The binder covered a largely helical surface on the ribosomal processing cysteine protease Prp from Peptoniphilaceae. Aliphatic and aromatic side chains formed the middle of this surface, bordered by a cluster of amides and a few acidic groups. The binder, a miniprotein of 64 residues, lay against it with its first and third helices and its N-terminal loop.

Target sequence: MVEVTLYREDDLYFGFSSKGHADYGDSEYDIVCAGVSILTQTLYFQAINNLGIAEGDIYDEQDSGYLKVVFKNKSDYIKLQDSFLFLIEGLSLLEKNYSEHVMLKVDNNSQEVG

Starting binder sequence: LMTKEDIRRNMYEAIKRHLMRSYGYSPEDAEDAIDEMFDRVDEIEDAREFFEAVLEELIEYLRR

Backbone model:
């Protein structure tokens, strides 16, 4: 199971976390992990390549089976919304096709900081 | 707004990185695989439809 949590404050998305565990020999789990990895990396590349957000303005944390990304500057939230909507749409498609392997959650009024 | 060209570029880069890191692809083999995926859906002009189509192609490709 891969759990993706989207962080939201005042109706604006500003980050996410992804938590999963290794499941050797489960090909659907591997596909879901690939999909989540690619979708989250696409959002990251959009932020730095097209939205002009500096890597120093992005908090990222990576640990065994865990990834967290939080955008530090609230002034960046508005321009990130379309990118987050694409991420959510892709994650929802994965959840629809692989509901046993992915769970999408939204944490409203998050106090997460980077 | 995220355009089709933004999606193409950024998803290309993300998929390439994943194939190389997790599946051991050479850069050239990763690029060939991605080109094949994108060619099948490149006629889609709407950015959101293109995004979803690429993801579906990726899923199909990885099932093989």
């Amino acid at each position: 199971m891969v759990e993706v949590t989207l962080y939201r404050e005042d109706d604006l998305y500003f980050g996410f976390s992804s938590k999963g565990h290794a499941d050797y020999g489960d090909s659907e789990y591997d596909i879901v992990c690939a999909g989540v990895s690619i979708l989250t990396q696409t959002l990251y590349f959009q932020a730095i390549n097209n939205l002009g957000i500096a890597e120093g303005d992005i908090y990222d944390e990576q640990d065994s089976g865990y990834l967290k990304v939080v955008f530090k500057n609230k002034s960046d939230y508005i321009k990130l919304q379309d990118s987050f909507l694409f991420l959510i749409e892709g994650l929802s498609l994965l959840e629809k096709n692989y509901s046993e392997h992915v769970m999408l959650k939204v944490d409203n009024n998050s106090q997460e900081v980077g | 707004l995220m355009t089709k060209e933004d999606i193409r570029r950024n998803m290309y880069e993300a998929i390439k990185r994943h194939l190389m890191r997790s599946y051991g692809y050479s850069p050239e083999d990763a690029e060939d695989a991605i080109d094949e995926m994108f060619d099948r859906v490149d006629e889609i002009e709407d950015a959101r439809e293109f995004f979803e189509a690429v993801l579906e192609e990726l899923i199909e490709y990885l099932r093989r």

Each candidate was made from the current lead, initially the starting design, and compared with it. All structures and binding effects described here were computed, and only experiments could confirm them.

## Candidate 1

Leu1→Arg/Ala14→Ile altered a loop residue resting on target Asp82 and a first-helix alanine nestled among target Ile38, Gln41, Thr42 and Phe45. The pair was predicted to weaken binding greatly, and no reliable bound arrangement emerged. Isoleucine probably crowded the alanine's niche, although neither change was tested alone.

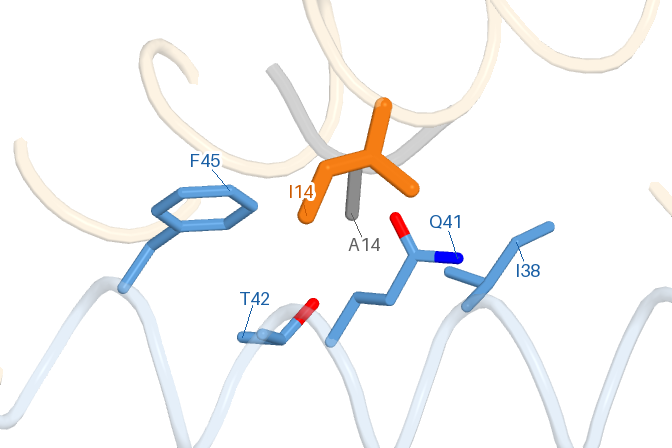
Ala14→Ile, with the old side chain in gray, the new one in orange, and target Ile38, Gln41, Thr42 and Phe45 in blue. Dashes in these pictures mark polar contacts in a single prediction; the text counts only contacts that most of the models share.

## Candidate 2

Asp6→Glu/Asn10→Leu changed two polar residues of the first helix. Asp6 hydrogen-bonded to target Asn50, while Asn10 lay against target Phe45 and bonded to Gln46, Asn49 and Asn50. The candidate severely underperformed in silico and could not be placed with confidence. A leucine side chain cannot form hydrogen bonds, which may explain part of the loss.

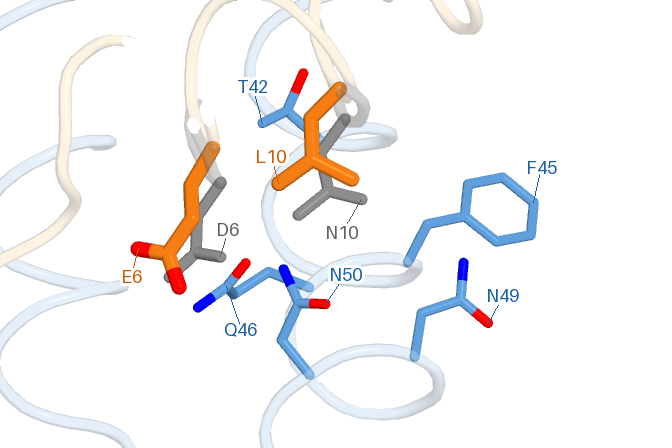
Asp6→Glu/Asn10→Leu beside target Phe45, Gln46, Asn49 and Asn50.

## Candidate 3

Asn10→Gln/Arg17→Leu lengthened the residue bonded to the target's amide cluster and replaced a first-helix arginine that grazed target Gln41 and Phe45. Binding was predicted to weaken. Gln10 kept the hydrogen bond to target Asn49 but lost those to Gln46 and Asn50, and Leu17 settled against target Gln41. Binder Leu1 and Leu55 also lost contacts. The extra methylene may have moved the amide out of register.

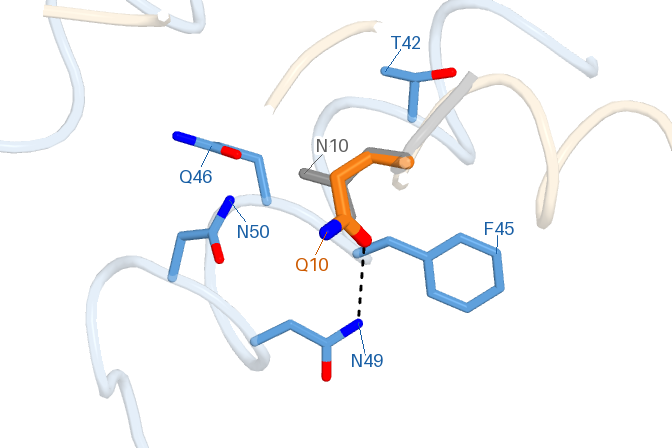
Asn10→Gln with target Phe45, Gln46, Asn49 and Asn50.

## Candidate 4

Asn10→His alone replaced the amide bonded to target Gln46, Asn49 and Asn50. It was predicted to destabilize the complex greatly, leaving the binder's position uncertain. Histidine can donate and accept hydrogen bonds, but its larger ring presumably could not reproduce asparagine's geometry.

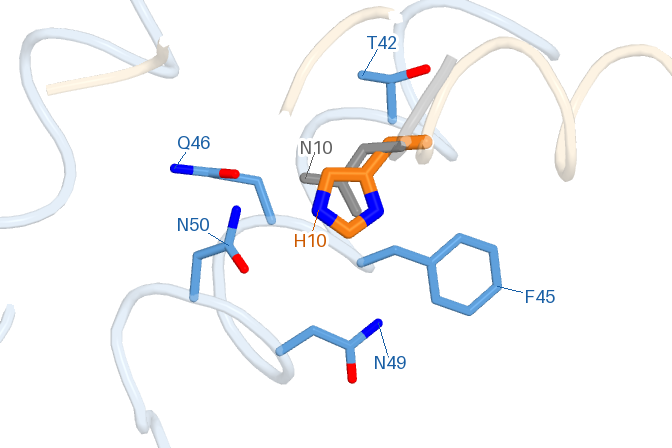
Asn10→His facing target Gln46, Asn49 and Asn50.

## Candidate 5

Asp6→Ser/Leu62→Pro shortened a partner of target Asn50 and replaced a third-helix leucine that brushed target Ile31 and Ala34. In silico, this candidate underperformed by a wide margin and gave no dependable bound model. Serine may have fallen short of its partner, proline may have disrupted the end of the helix, or both.

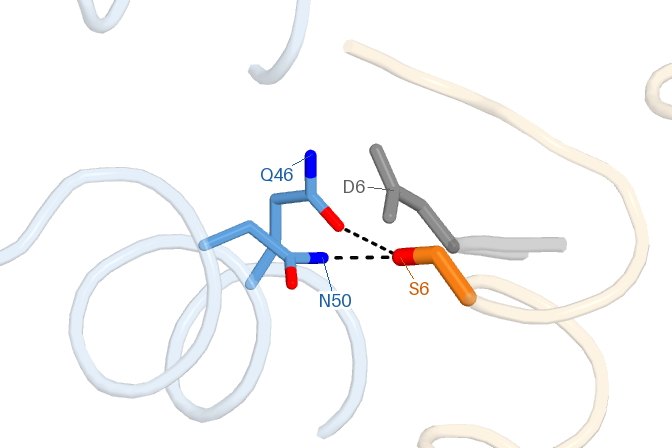
Asp6→Ser near target Gln46 and Asn50.

## Candidate 6

Met11→Glu/Glu52→Asn involved both interface helices. Met11 rested on target Thr42, and Glu52 touched target Leu93 and the like-charged Glu89. The changes were predicted to weaken binding sharply, and the new contacts could not be established. The cost of burying a carboxylate at position 11 plausibly outweighed any relief of repulsion at position 52.

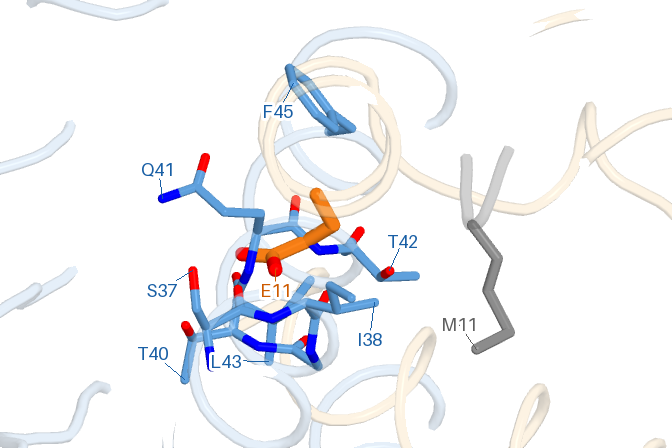
Met11→Glu, laid onto the current lead's pose, near target Ile38, Leu39 and Thr42.

## Candidate 7

Asn10→Lys put a long, positively charged side chain where asparagine had bonded to the target's amides. A large destabilization of the complex was predicted, with no clear binding mode. Lysine's side chain donates hydrogen bonds but cannot accept them, so both its chemistry and its length were probably mismatched.

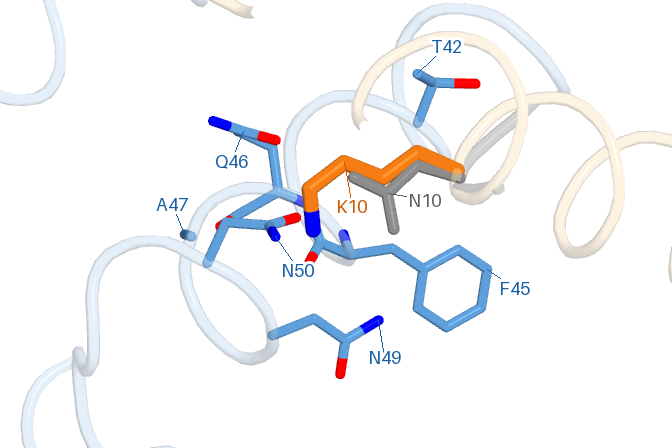
Asn10→Lys, superimposed on the current lead's pose, with target Phe45, Gln46, Asn49 and Asn50.

## Candidate 8

Asp6→Ile/Glu56→Ala removed one carboxylate bonded to target Asn50 and another, on the third helix, that skimmed target Leu93. The candidate greatly underperformed in silico. Ile6 still touched Asn50 but without a hydrogen bond, and Ala56 made no lasting contact. Binder Leu1, Met2 and Met11 also lost contacts, suggesting that the N-terminal region had loosened.

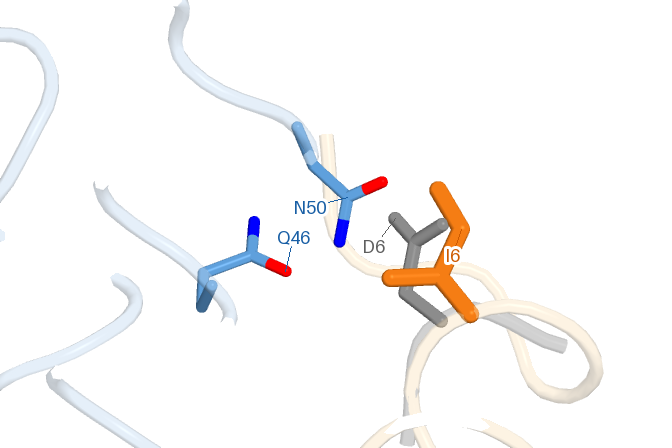
Asp6→Ile beside target Gln46 and Asn50.

## Candidate 9

Ala14→Gly/Leu55→Ala trimmed two central side chains. Ala14 occupied the niche by target Ile38 and Phe45, while Leu55, on the third helix, covered target Leu39, Gly90 and Leu93. Binding was predicted to weaken drastically, and no trustworthy complex resulted. Lost hydrophobic packing was a likely cause, perhaps compounded by glycine's low helix propensity.

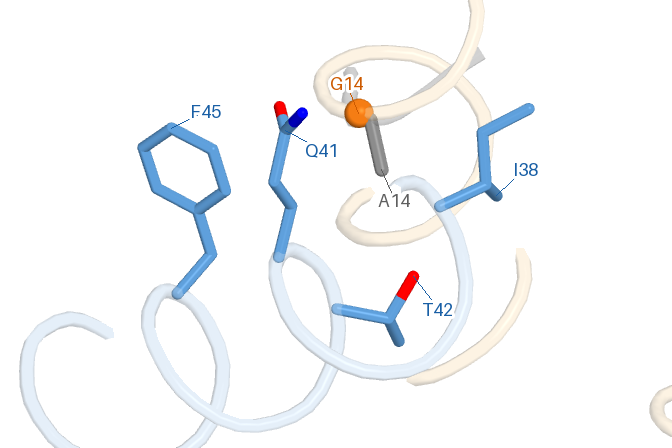
Ala14→Gly among target Ile38, Gln41, Thr42 and Phe45.

## Candidate 10

Leu55→Tyr/Ile59→Arg enlarged the same leucine and a third-helix neighbor that lay against target Ile31 and Tyr98. The pair was predicted to destabilize the complex severely, and the binder found no well-defined position. This nonpolar patch probably could not accommodate the added bulk, the added polarity, or their combination.

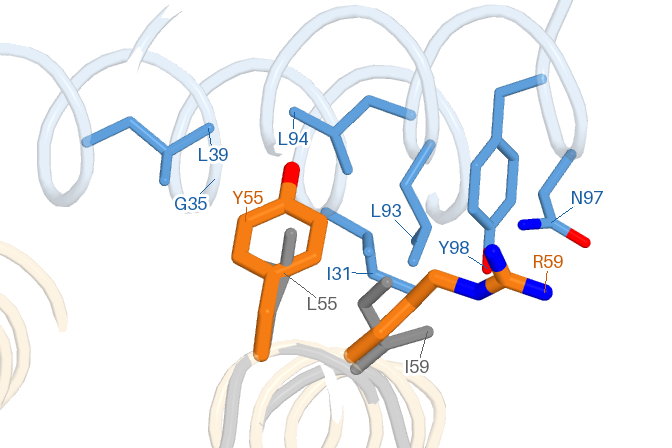
Leu55→Tyr/Ile59→Arg, laid onto the current lead's pose, with target Ile31, Leu39, Leu93 and Tyr98.

## Candidate 11

Arg63→Tyr, at the end of the third helix, replaced a residue that touched target Ile31 and hydrogen-bonded to target Tyr98. It underperformed in silico, so the starting design remained the current lead. Tyr63 retained the Ile31 contact but not the hydrogen bond, whose loss was the simplest explanation.

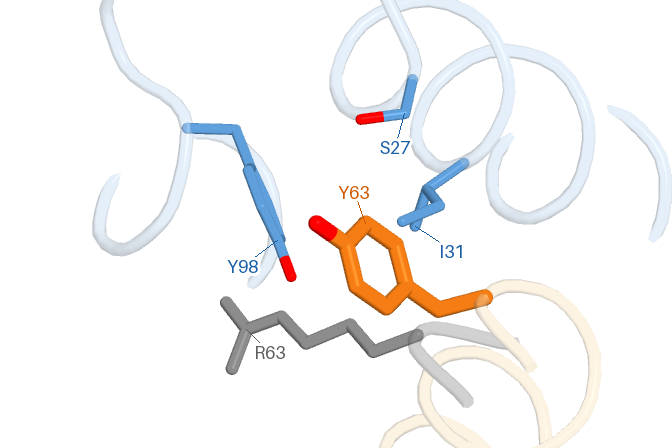
Arg63→Tyr with target Ser27, Ile31 and Tyr98.

## Candidate 12

Glu13→Gln/Ile59→Leu neutralized a first-helix residue lying on target Phe45 and moved the branch point of the side chain touching target Ile31 and Tyr98. The pair was predicted to strengthen binding, and both changes were carried forward. Gln13 stayed on Phe45 and added a hydrogen bond to target Asn49. Leu59 kept its contact with Tyr98 and exchanged Ile31 for target Leu94. Either the new bond or the repacking could have supplied the gain.

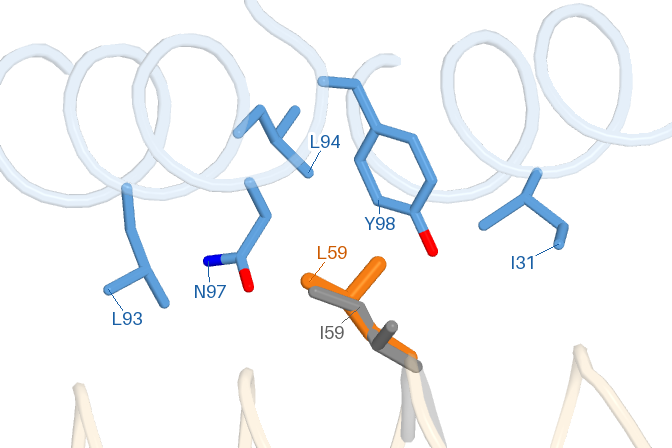
Ile59→Leu among target Ile31, Leu93, Leu94 and Tyr98.

## Candidate 13

Asn10→Leu/Ala14→Glu replaced the asparagine bonded to target Asn49 and Asn50 and the alanine enclosed by target Ile38, Gln41, Thr42 and Phe45. The candidate heavily underperformed the current lead in silico, with no credible docked structure. It probably combined two penalties: missing hydrogen bonds and a charge forced into a cramped site.

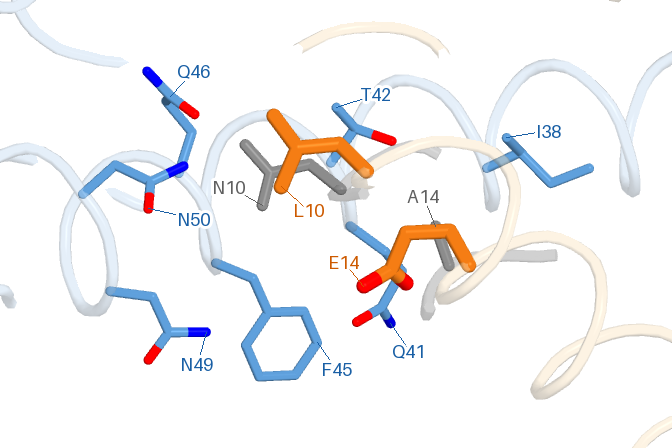
Asn10→Leu/Ala14→Glu with target Ile38, Thr42, Phe45, Asn49 and Asn50.

## Candidate 14

Arg17→Trp replaced an arginine that, in the current lead, rested on target Gln41. The change was predicted to stabilize the complex and was retained. Trp17 touched the same residue, so the contacts alone did not explain the gain. A broad indole ring may have covered the glutamine better than a flexible, charged chain.

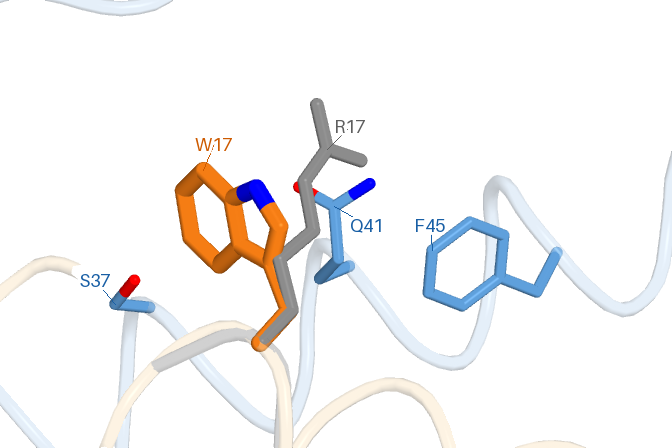
Arg17→Trp beside target Ser37, Gln41 and Phe45.

## Candidate 15

Leu59→Phe introduced an aromatic ring where leucine met target Leu94 and Tyr98. It was predicted to weaken binding. Phe59 reached target Ile31, Leu93 and Leu94 but left Tyr98. Meanwhile, binder Leu55 parted from target Gly90, and binder Leu62 from target Ile31. The larger ring apparently made room for itself at its neighbors' expense.

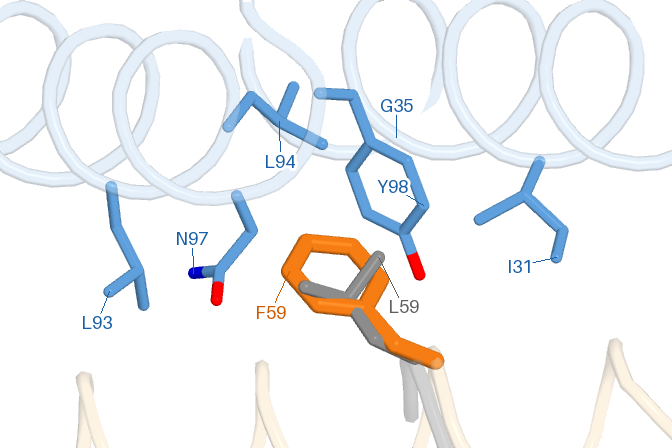
Leu59→Phe with target Ile31, Leu93, Leu94 and Tyr98.

## Candidate 16

Ala47→Trp enlarged a third-helix residue that only lightly touched target Phe86. The complex was predicted to be strongly destabilized. Trp47 did lie against Phe86, and binder Met11 and Phe51 gained contacts. However, binder Met2 lost its contact with target Gln46 and its backbone hydrogen bond to target Asp82, and binder Glu52 no longer packed against target Glu89. The indole may have displaced the N-terminal loop, which also used Phe86.

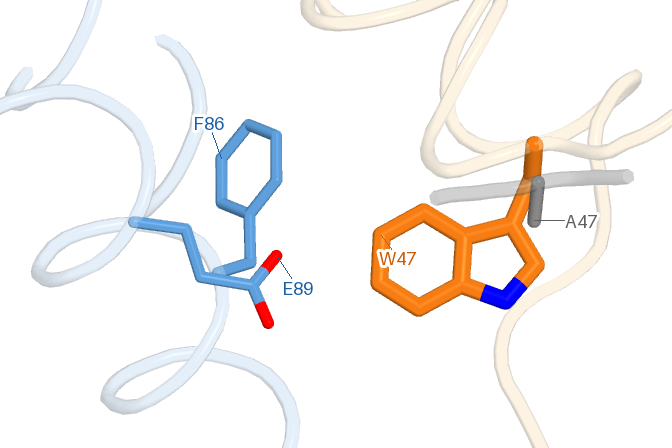
Ala47→Trp near target Phe86 and Glu89.

## Candidate 17

Tyr23→Arg/Glu52→Leu changed a first-helix residue in glancing contact with target Asp30 and Ala34, along with the glutamate pressed against target Glu89. This candidate outperformed in silico and became the current lead.

Leu52 lay against target Glu89 and Leu93, while Arg23 remained peripheral. Elsewhere, binder Asp6 shifted its packing from target Asn50 to Gln46, and binder Arg9 reached target Asn49. Binder His18 lost a hydrogen bond to target Ser37, and binder Phe51 left target Gly90. Replacing charge repulsion with nonpolar packing was a plausible benefit, but the effect of Arg23 could not be separated from it.

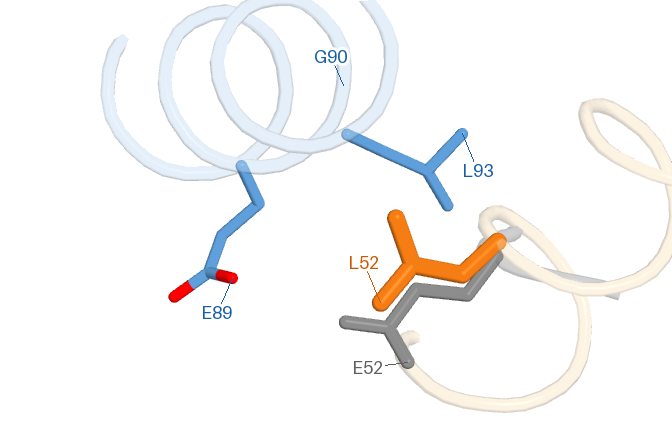
Glu52→Leu facing target Glu89, Gly90 and Leu93.

## Candidate 18

Leu52→Met substituted a more flexible nonpolar chain for the leucine on target Glu89 and Leu93. Predicted binding was essentially unchanged, and leucine was kept. Met52 preserved those contacts and added target Gly90, while binder Leu59 lost touch with target Tyr98. The gain and the loss may have offset each other.

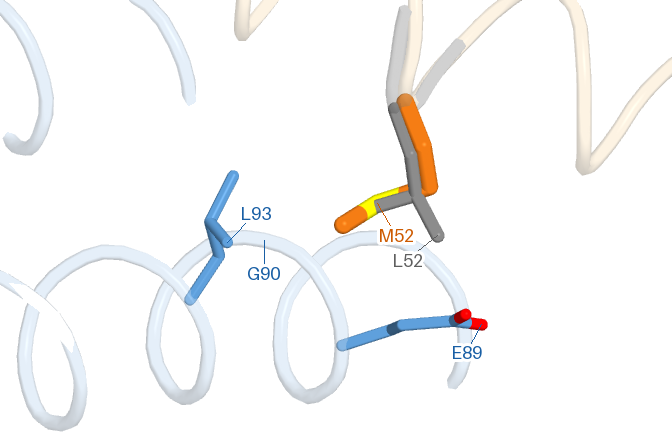
Leu52→Met with target Glu89, Gly90 and Leu93.

## Candidate 19

Asp6→Ser/Phe51→Val shortened the aspartate now bonded to target Gln46 and Asn50 and removed a third-helix ring seated on target Leu39 and Phe86. The pair was predicted to weaken binding greatly. Ser6 only grazed Asn50, and Val51 scarcely reached Phe86. Despite some new packing elsewhere, hydrogen bonds from binder Met2 to target Asp82 and from binder Asn10 to target Gln46 disappeared. Both replacements seemed too short for their sites.

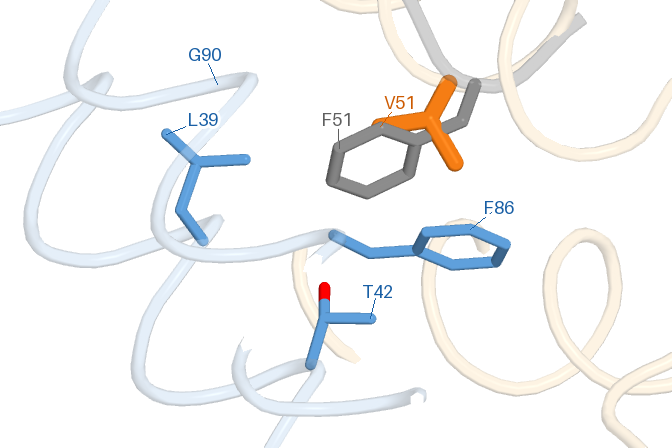
Phe51→Val among target Leu39, Thr42, Phe86 and Gly90.

## The resulting design

Candidate 17 was the best design overall and far outperformed the starting binder in silico. It carried Glu13→Gln/Arg17→Trp/Tyr23→Arg/Glu52→Leu/Ile59→Leu.

Final binder sequence: LMTKEDIRRNMYQAIKWHLMRSRGYSPEDAEDAIDEMFDRVDEIEDAREFFLAVLEELLEYLRR

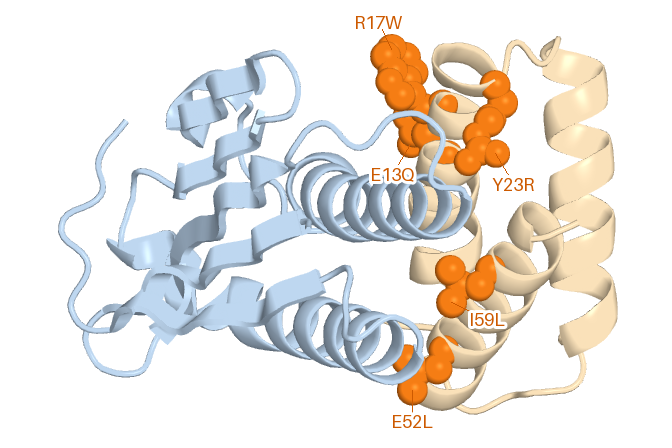
The whole final complex, with the target in pale blue, the binder in pale orange, and side chains that differ from the start as orange spheres.

On the binder's first helix, the predictions favored precisely sized polar groups facing target Gln46, Asn49 and Asn50. The evidence was clearest for Asn10, where histidine or lysine alone was very costly, while support for Asp6 and Gln13 came only from paired changes. Further along, the favored designs kept a nonpolar Met11 and a small Ala14, and placed tryptophan at position 17 against target Gln41.

On the third helix, the predictions favored a hydrophobic face over target Leu39, Phe86, Leu93 and Leu94. This meant phenylalanine at binder position 51, leucine at 55 and 59, and leucine or methionine at 52, beside the target's acidic Glu89. Binder Arg63 added a hydrogen bond to target Tyr98 at one edge, as the backbone of binder Met2 did to target Asp82 at the other.

The predictions disfavored large rings at binder positions 47 and 59, even when these made new contacts. They also disfavored candidates that put charges into the nonpolar center, shrank its side chains, or gave up hydrogen bonds to the target's amide cluster.